The target was the RNA 2',3'-cyclic phosphodiesterase from Methanobacteriaceae.

Target sequence: MRTFLAADIDKSLNAGIVDVQEKLKSVEAPVKFVESENLHFTLKFFGDISKDKINEISSVTEEKLKNHDPFSISIEGMGVFPSLRYIRVLWIGTKDTDSFSSMQKDLDDEFIKMGFSKERSYLPHLTIGRLKGSANKELLVEKIEELKEVKIGNMKIDQLVLKKSELTPEGPIYTNLEVFKL

Starting binder sequence: DPNRVYDLSNEEIEEMSDILIEDLWNVMPPGSERDAAMEALMKKLDSMSKDELRAYLNEYIKEELRKQ

Co-folded model of the target and the binder:
Amino acid sequence: MRTFLAADIDKSLNAGIVDVQEKLKSVEAPVKFVESENLHFTLKFFGDISKDKINEISSVTEEKLKNHDPFSISIEGMGVFPSLRYIRVLWIGTKDTDSFSSMQKDLDDEFIKMGFSKERSYLPHLTIGRLKGSANKELLVEKIEELKEVKIGNMKIDQLVLKKSELTPEGPIYTNLEVFKL
Amino acid sequence: DPNRVYDLSNEEIEEMSDILIEDLWNVMPPGSERDAAMEALMKKLDSMSKDELRAYLNEYIKEELRKQ
């Protein structure tokens, strides 16, 4: 099953994130916005893995998180992927990320020992929408620039979640497999 | 620059792979031709290493930029 490790967005931040999404929606570009219940930071994507591998990942994650206390992260800044010339993903960035990056790297070092590819970056970002076409692209770019310095708020990271992902024509469906507390 | 090579993270690879699948779903009408094309694309993407996917996705981005 397609499996990934994530930190879910605190529900208290949903209103601020939805406000950004509504401002972007007003442009009437063909953006498919991420539903509030699906908002998360991804720490590691494992791909299609067996139940036994999931159990191994769960044990490693639980043990390694004993070395990390809960911490806060700032959610702020609007960005896109791959670039403003070719927008496919709209995301909100982060600041004060040293503790997040340290935790993600410590976990990734263990996952590398299990045969997974090393991550290239330990800087979290929050996907809020995906662009599905080119209508009103110039107006979308203008709105993104207006939102460049947007500030959502601070979030405490006190748990991680192992999730199953199923891609459908209506978008991804996520199922929680395991929850790990810091 | 249409020849830019993106240093795609593992998460960005997965995002682009899902986008390619979703794009195919959205442009083809439901039916056996779409089902066959979807199976072929998923099998192709699943067969590639992370480095092969980076190269493949960079070529895809380059081609999409040329269409603009």

All structures here were modeled, and every statement about binding is a prediction drawn from those models, not a measurement.

The first step replaced the binder's Glu14, in helix 1, with Gln, and computed binding stayed about level. Both side chains rested against the target's Phe45, suggesting that this contact needed no charge. The starting design remained the parent sequence.

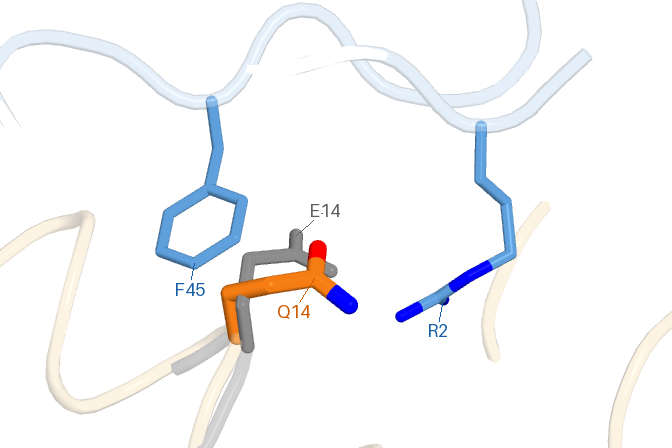
Glu14 to Gln near the target's Arg2 and Phe45, with the old side chain gray, the new one orange and target residues blue. Only one of the repeated predictions is pictured each time, with dashes for its possible hydrogen bonds; the discussion ignores those that don't recur across predictions.

Asn10 to Arg, also in helix 1, was predicted to weaken binding sharply and was discarded. Asn10 had hydrogen-bonded to the backbone of the target's Lys118 and leaned on its Glu119. With Arg, perhaps too long for that bond, the complex could not be modeled reliably.

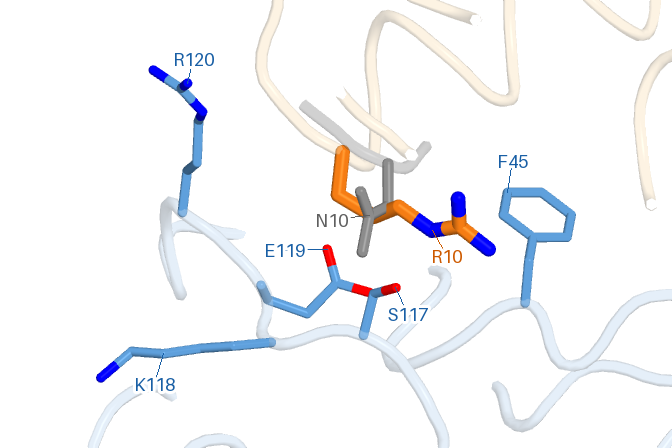
Asn10 to Arg beside the target's Lys118 and Glu119.

With Glu12 to Asp in helix 1, computed binding went far down, and the parent sequence stood. Glu12 had lain against the target's Phe81. No dependable model emerged, but the shorter Asp may have fallen short of that ring.

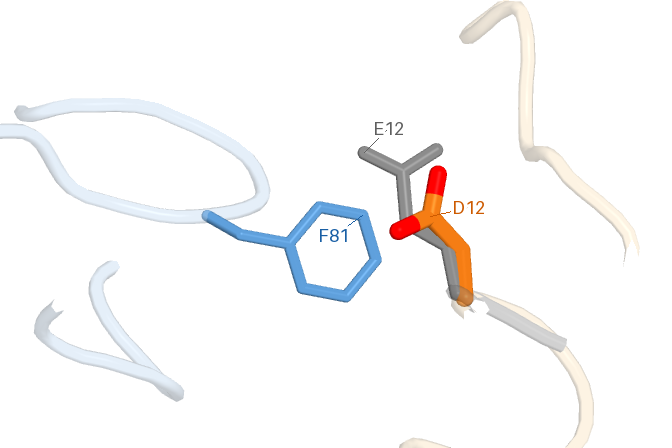
Glu12 to Asp, overlaid on the earlier design's pose, with the target's Phe81.

Asn10 to Glu underperformed badly in silico and was dropped, its placement on the target uncertain. Since longer side chains of either charge had fared poorly, the bond to the target's Lys118 backbone probably favored a short, neutral amide.

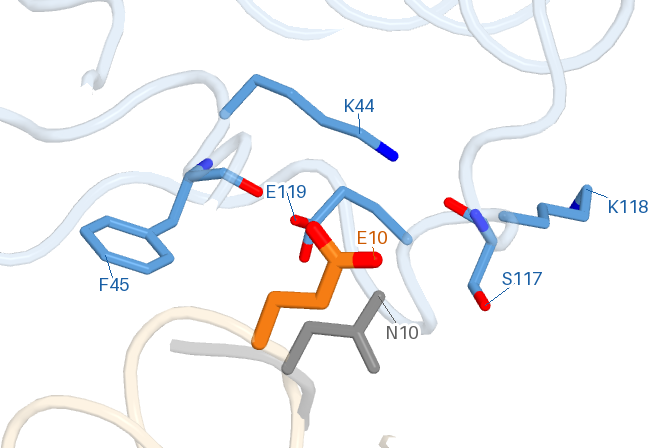
Asn10 to Glu near the target's Lys118 and Glu119.

The predicted effect of Arg54 to Asp, in helix 3, was strongly negative, so Arg stayed. It had touched the target's Arg120 despite their shared charge. Asp might have relieved that repulsion, yet gave no credible pose, so packing by the long side chain may have mattered more.

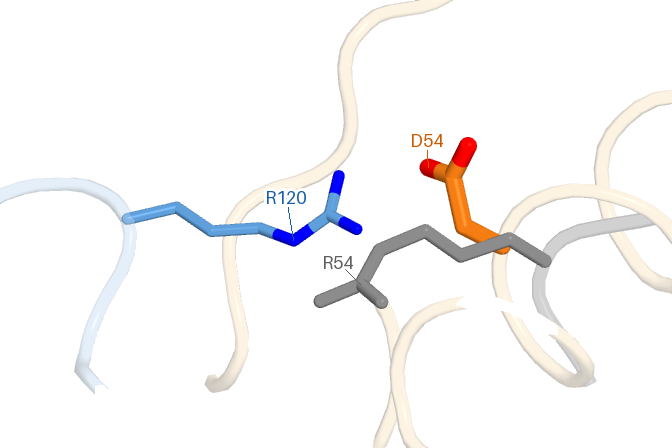
Arg54 to Asp beside the target's Arg120.

Glu15 to Arg in helix 1 was computed to be highly unfavorable and was rejected. Glu15 had formed a salt bridge with the target's Arg130. The reversal left no trustworthy model and presumably turned attraction into repulsion.

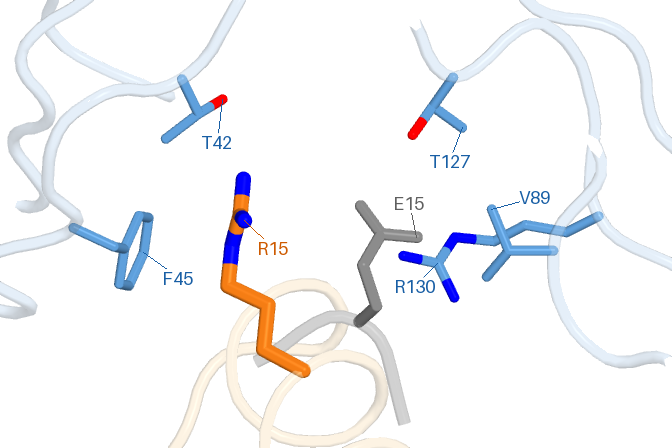
Glu15 to Arg near the target's Thr127 and Arg130.

Trp25 to Phe, farther along helix 1, was predicted to strengthen binding and entered the parent sequence. Trp had covered the target's Leu167, Thr168 and Pro169, whereas Phe held only Thr168 and Pro169 in this model. The smaller ring may have sat more comfortably, but the contacts did not explain the gain.

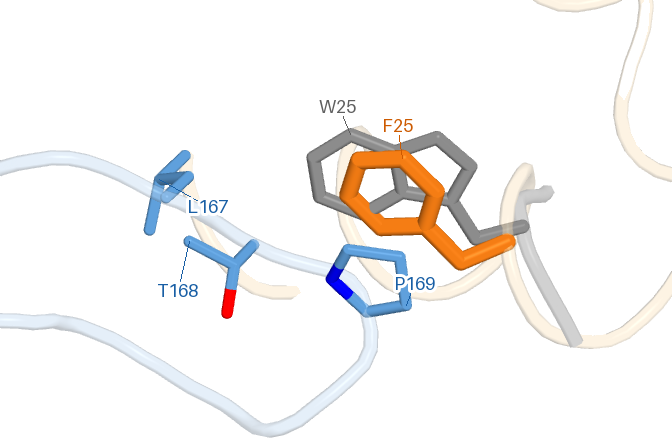
Trp25 to Phe against the target's Leu167, Thr168 and Pro169.

Computed binding went down with Glu14 to Asp, which was not kept. Asp still met the target's Phe45, but the binder's Glu11 lost its packing against target Thr42, and the binder's Asp18 left target Leu167. Given that Gln had been tolerated, length seemed more important here than charge.

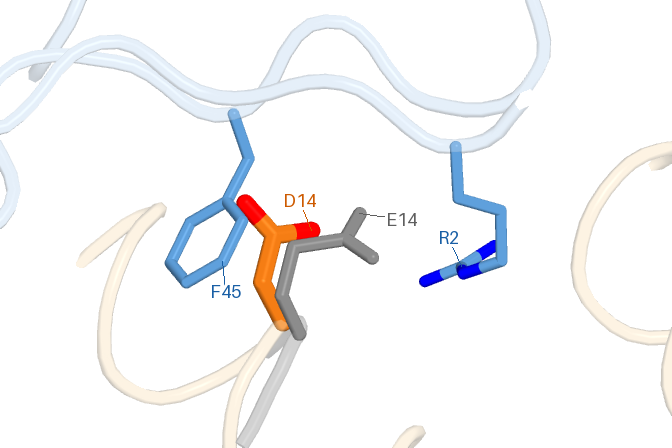
Glu14 to Asp near the target's Arg2 and Phe45.

Asn26 to Asp in helix 1 outperformed the parent sequence in silico and was carried forward. Asn had only grazed the target's Lys132, while Asp formed a salt bridge with it, taking over from the binder's Glu22. Elsewhere, the binder's Glu14 paired with target Arg2, and its Glu15 reached target Phe81 and His125, although its Leu8 left Phe81. The added charge probably suited this basic surface.

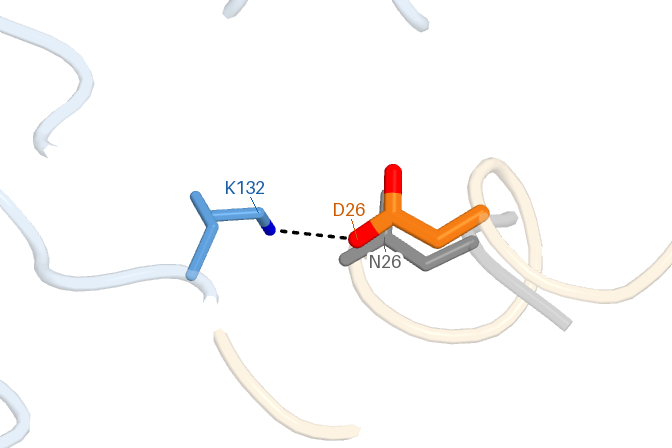
Asn26 to Asp beside the target's Lys132.

The next step combined Glu14 to Gln with Ile19 to Leu, both in helix 1. The predicted effect was positive, and both joined the parent sequence. Gln14 kept the target's Phe45 but gave up the salt bridge to its Arg2, while Leu19, like Ile, lay against the target's Arg88 and Arg130. Salt bridges from the binder's Glu15 to Arg130 and its Asp46 to Arg2 also disappeared. Leu may have fitted better, but it was never tested alone, and the contacts left the gain unexplained.

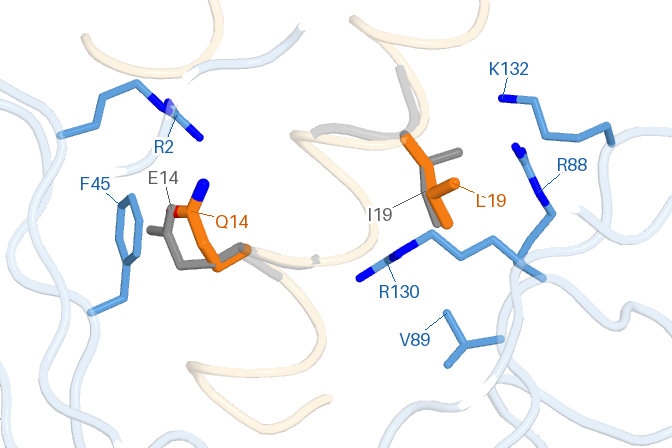
Glu14 to Gln and Ile19 to Leu, with the target's Arg2, Phe45, Arg88 and Arg130.

Tyr60 to His in helix 3 left computed binding essentially unchanged and was not adopted. Tyr had brushed the target's Tyr86 and Arg88. His hydrogen-bonded to Tyr86, but such a peripheral bond may offer little over one with water.

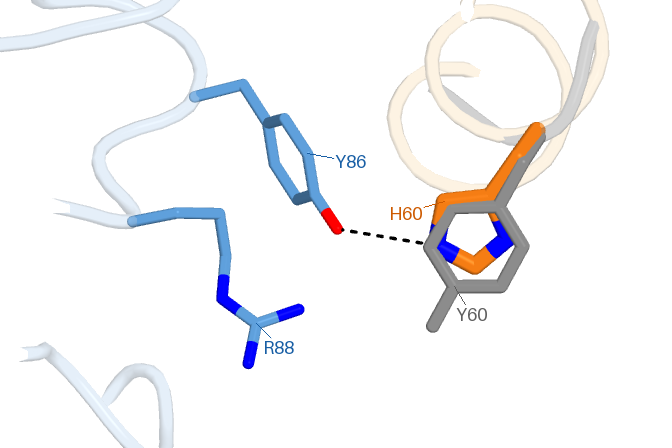
Tyr60 to His near the target's Tyr86 and Arg88.

Leu65 to Tyr, late in helix 3, sent computed binding steeply down and was set aside. Leu had nestled against the target's Arg85 and Tyr86. Tyr kept Arg85 and hydrogen-bonded to it, as did the binder's Gln68, but lost Tyr86, and the binder's Met16 left target Pro82. The new bonds apparently could not repay the lost packing.

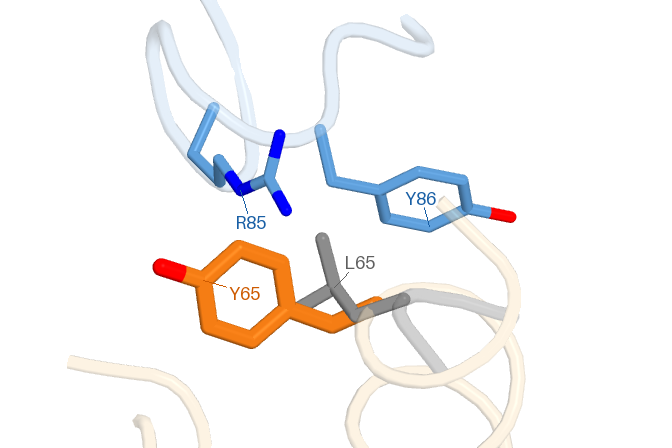
Leu65 to Tyr beside the target's Arg85 and Tyr86.

Glu12 to Lys was computed to be very unfavorable, so Glu remained. Lys preserved contact with the target's Phe81 and added its His125, so lost packing was not the explanation. Positive charge may have suited this arginine-rich face poorly, and the Asp result suggested that length mattered too.

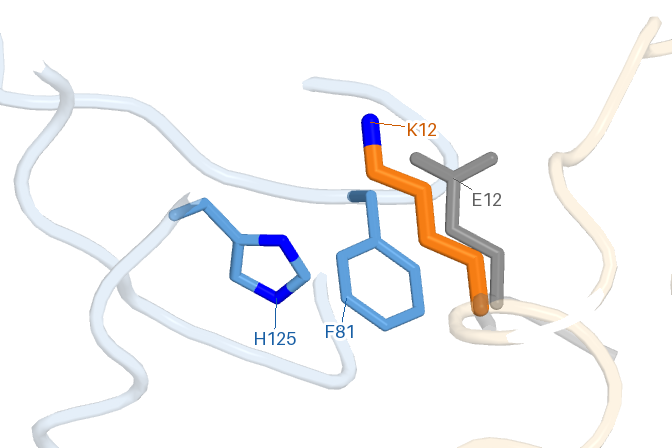
Glu12 to Lys with the target's Phe81 and His125.

Together, Leu8 to Ile, in the loop before helix 1, and Leu19 to Asn were predicted to weaken binding greatly, and neither was retained. Position 8 traded a backbone hydrogen bond with the target's Arg120 for contact with its Phe81. Asn19 hydrogen-bonded to the target's Arg130 instead of packing against Arg88 and Arg130. The binder's Glu15 regained Arg130 but left target Phe81 and His125, and its Met16 left target Pro82. Either replacement could have been responsible.

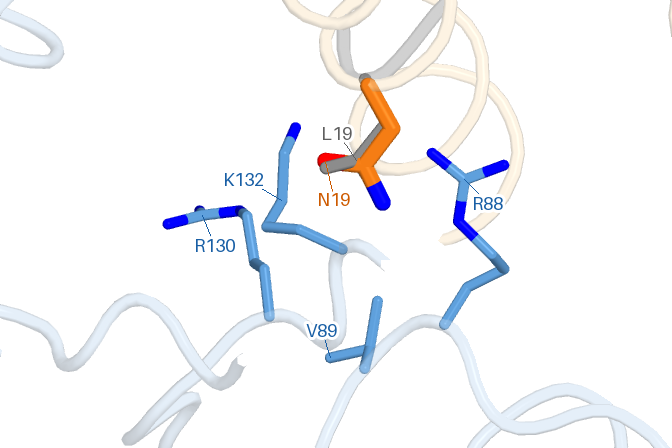
Leu19 to Asn among the target's Arg88, Val89, Arg130 and Lys132.

Pro2 to Met, in the binder's opening loop, with Leu19 to Val underperformed in silico, and the parent sequence stood. Both Pro and Met only skimmed the target's Arg85. Val scarcely reached the target's Arg88, Val89 and Arg130, though the binder's Glu15 recovered its salt bridge to Arg130. Looser packing at position 19 was the likelier cause, but it was not isolated.

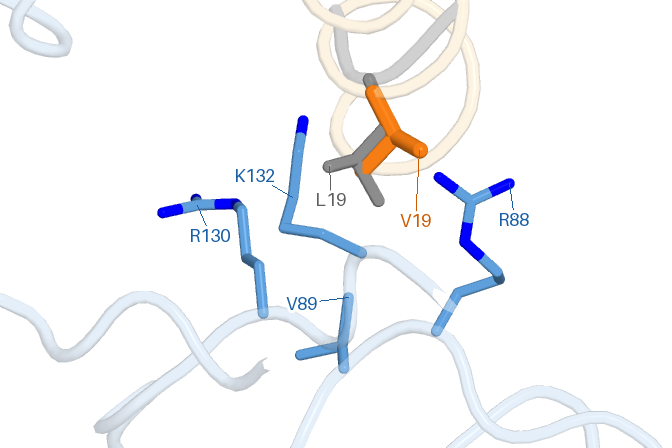
Leu19 to Val near the target's Arg88, Val89 and Arg130.

Asp1 to Gln, at the binder's N-terminus, had no clear predicted effect and was left out. Neither residue made more than glancing contact with the target's Arg85, which probably explained the indifference.

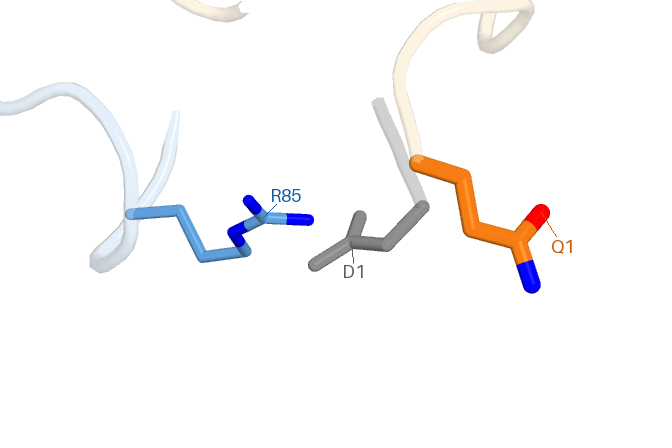
Asp1 to Gln near the target's Arg85.

The best design carried Glu14 to Gln, Ile19 to Leu, Trp25 to Phe and Asn26 to Asp. It far outperformed the starting design in silico, with a confidently modeled interface.

Final binder sequence: DPNRVYDLSNEEIQEMSDLLIEDLFDVMPPGSERDAAMEALMKKLDSMSKDELRAYLNEYIKEELRKQ

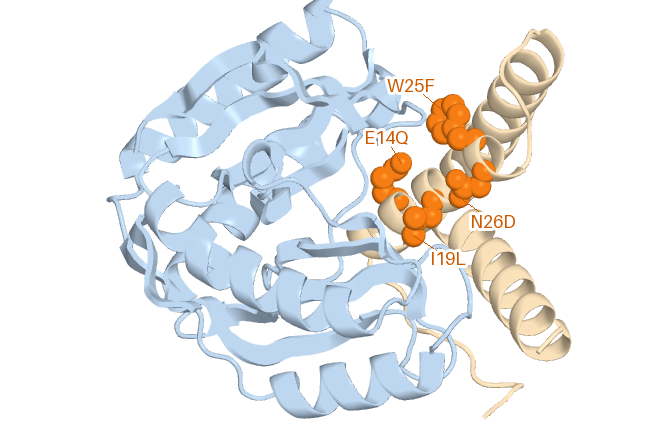
The final complex, with the target pale blue, the binder pale orange and side chains that differ from the start as orange spheres.

Overall, the predictions favored a binder whose helix 1 met the target's basic residues with acids: Asp18 at Arg2, Asp23 at Arg88 and Lys132, and Asp26 at Lys132. Of these, only position 26 was varied. They also favored the binder's Asn10 at the target's Lys118 backbone, Glu12 at Phe81, the longer Gln or Glu at position 14 over Phe45, and Glu15, which finally hydrogen-bonded to target His125 and Thr127.

For packing, the models preferred the binder's Leu19 against the target's Arg88 and Arg130 (though only in combined replacements), Phe25 on the target's Leu167 to Pro169, Arg54 along target Arg120, and Leu65 against target Arg85 and Tyr86. They disfavored positive charge at binder positions 12 and 15, long charged residues at 10, shortening to Asp at 12, 14 or 54, and trading close packing for new hydrogen bonds.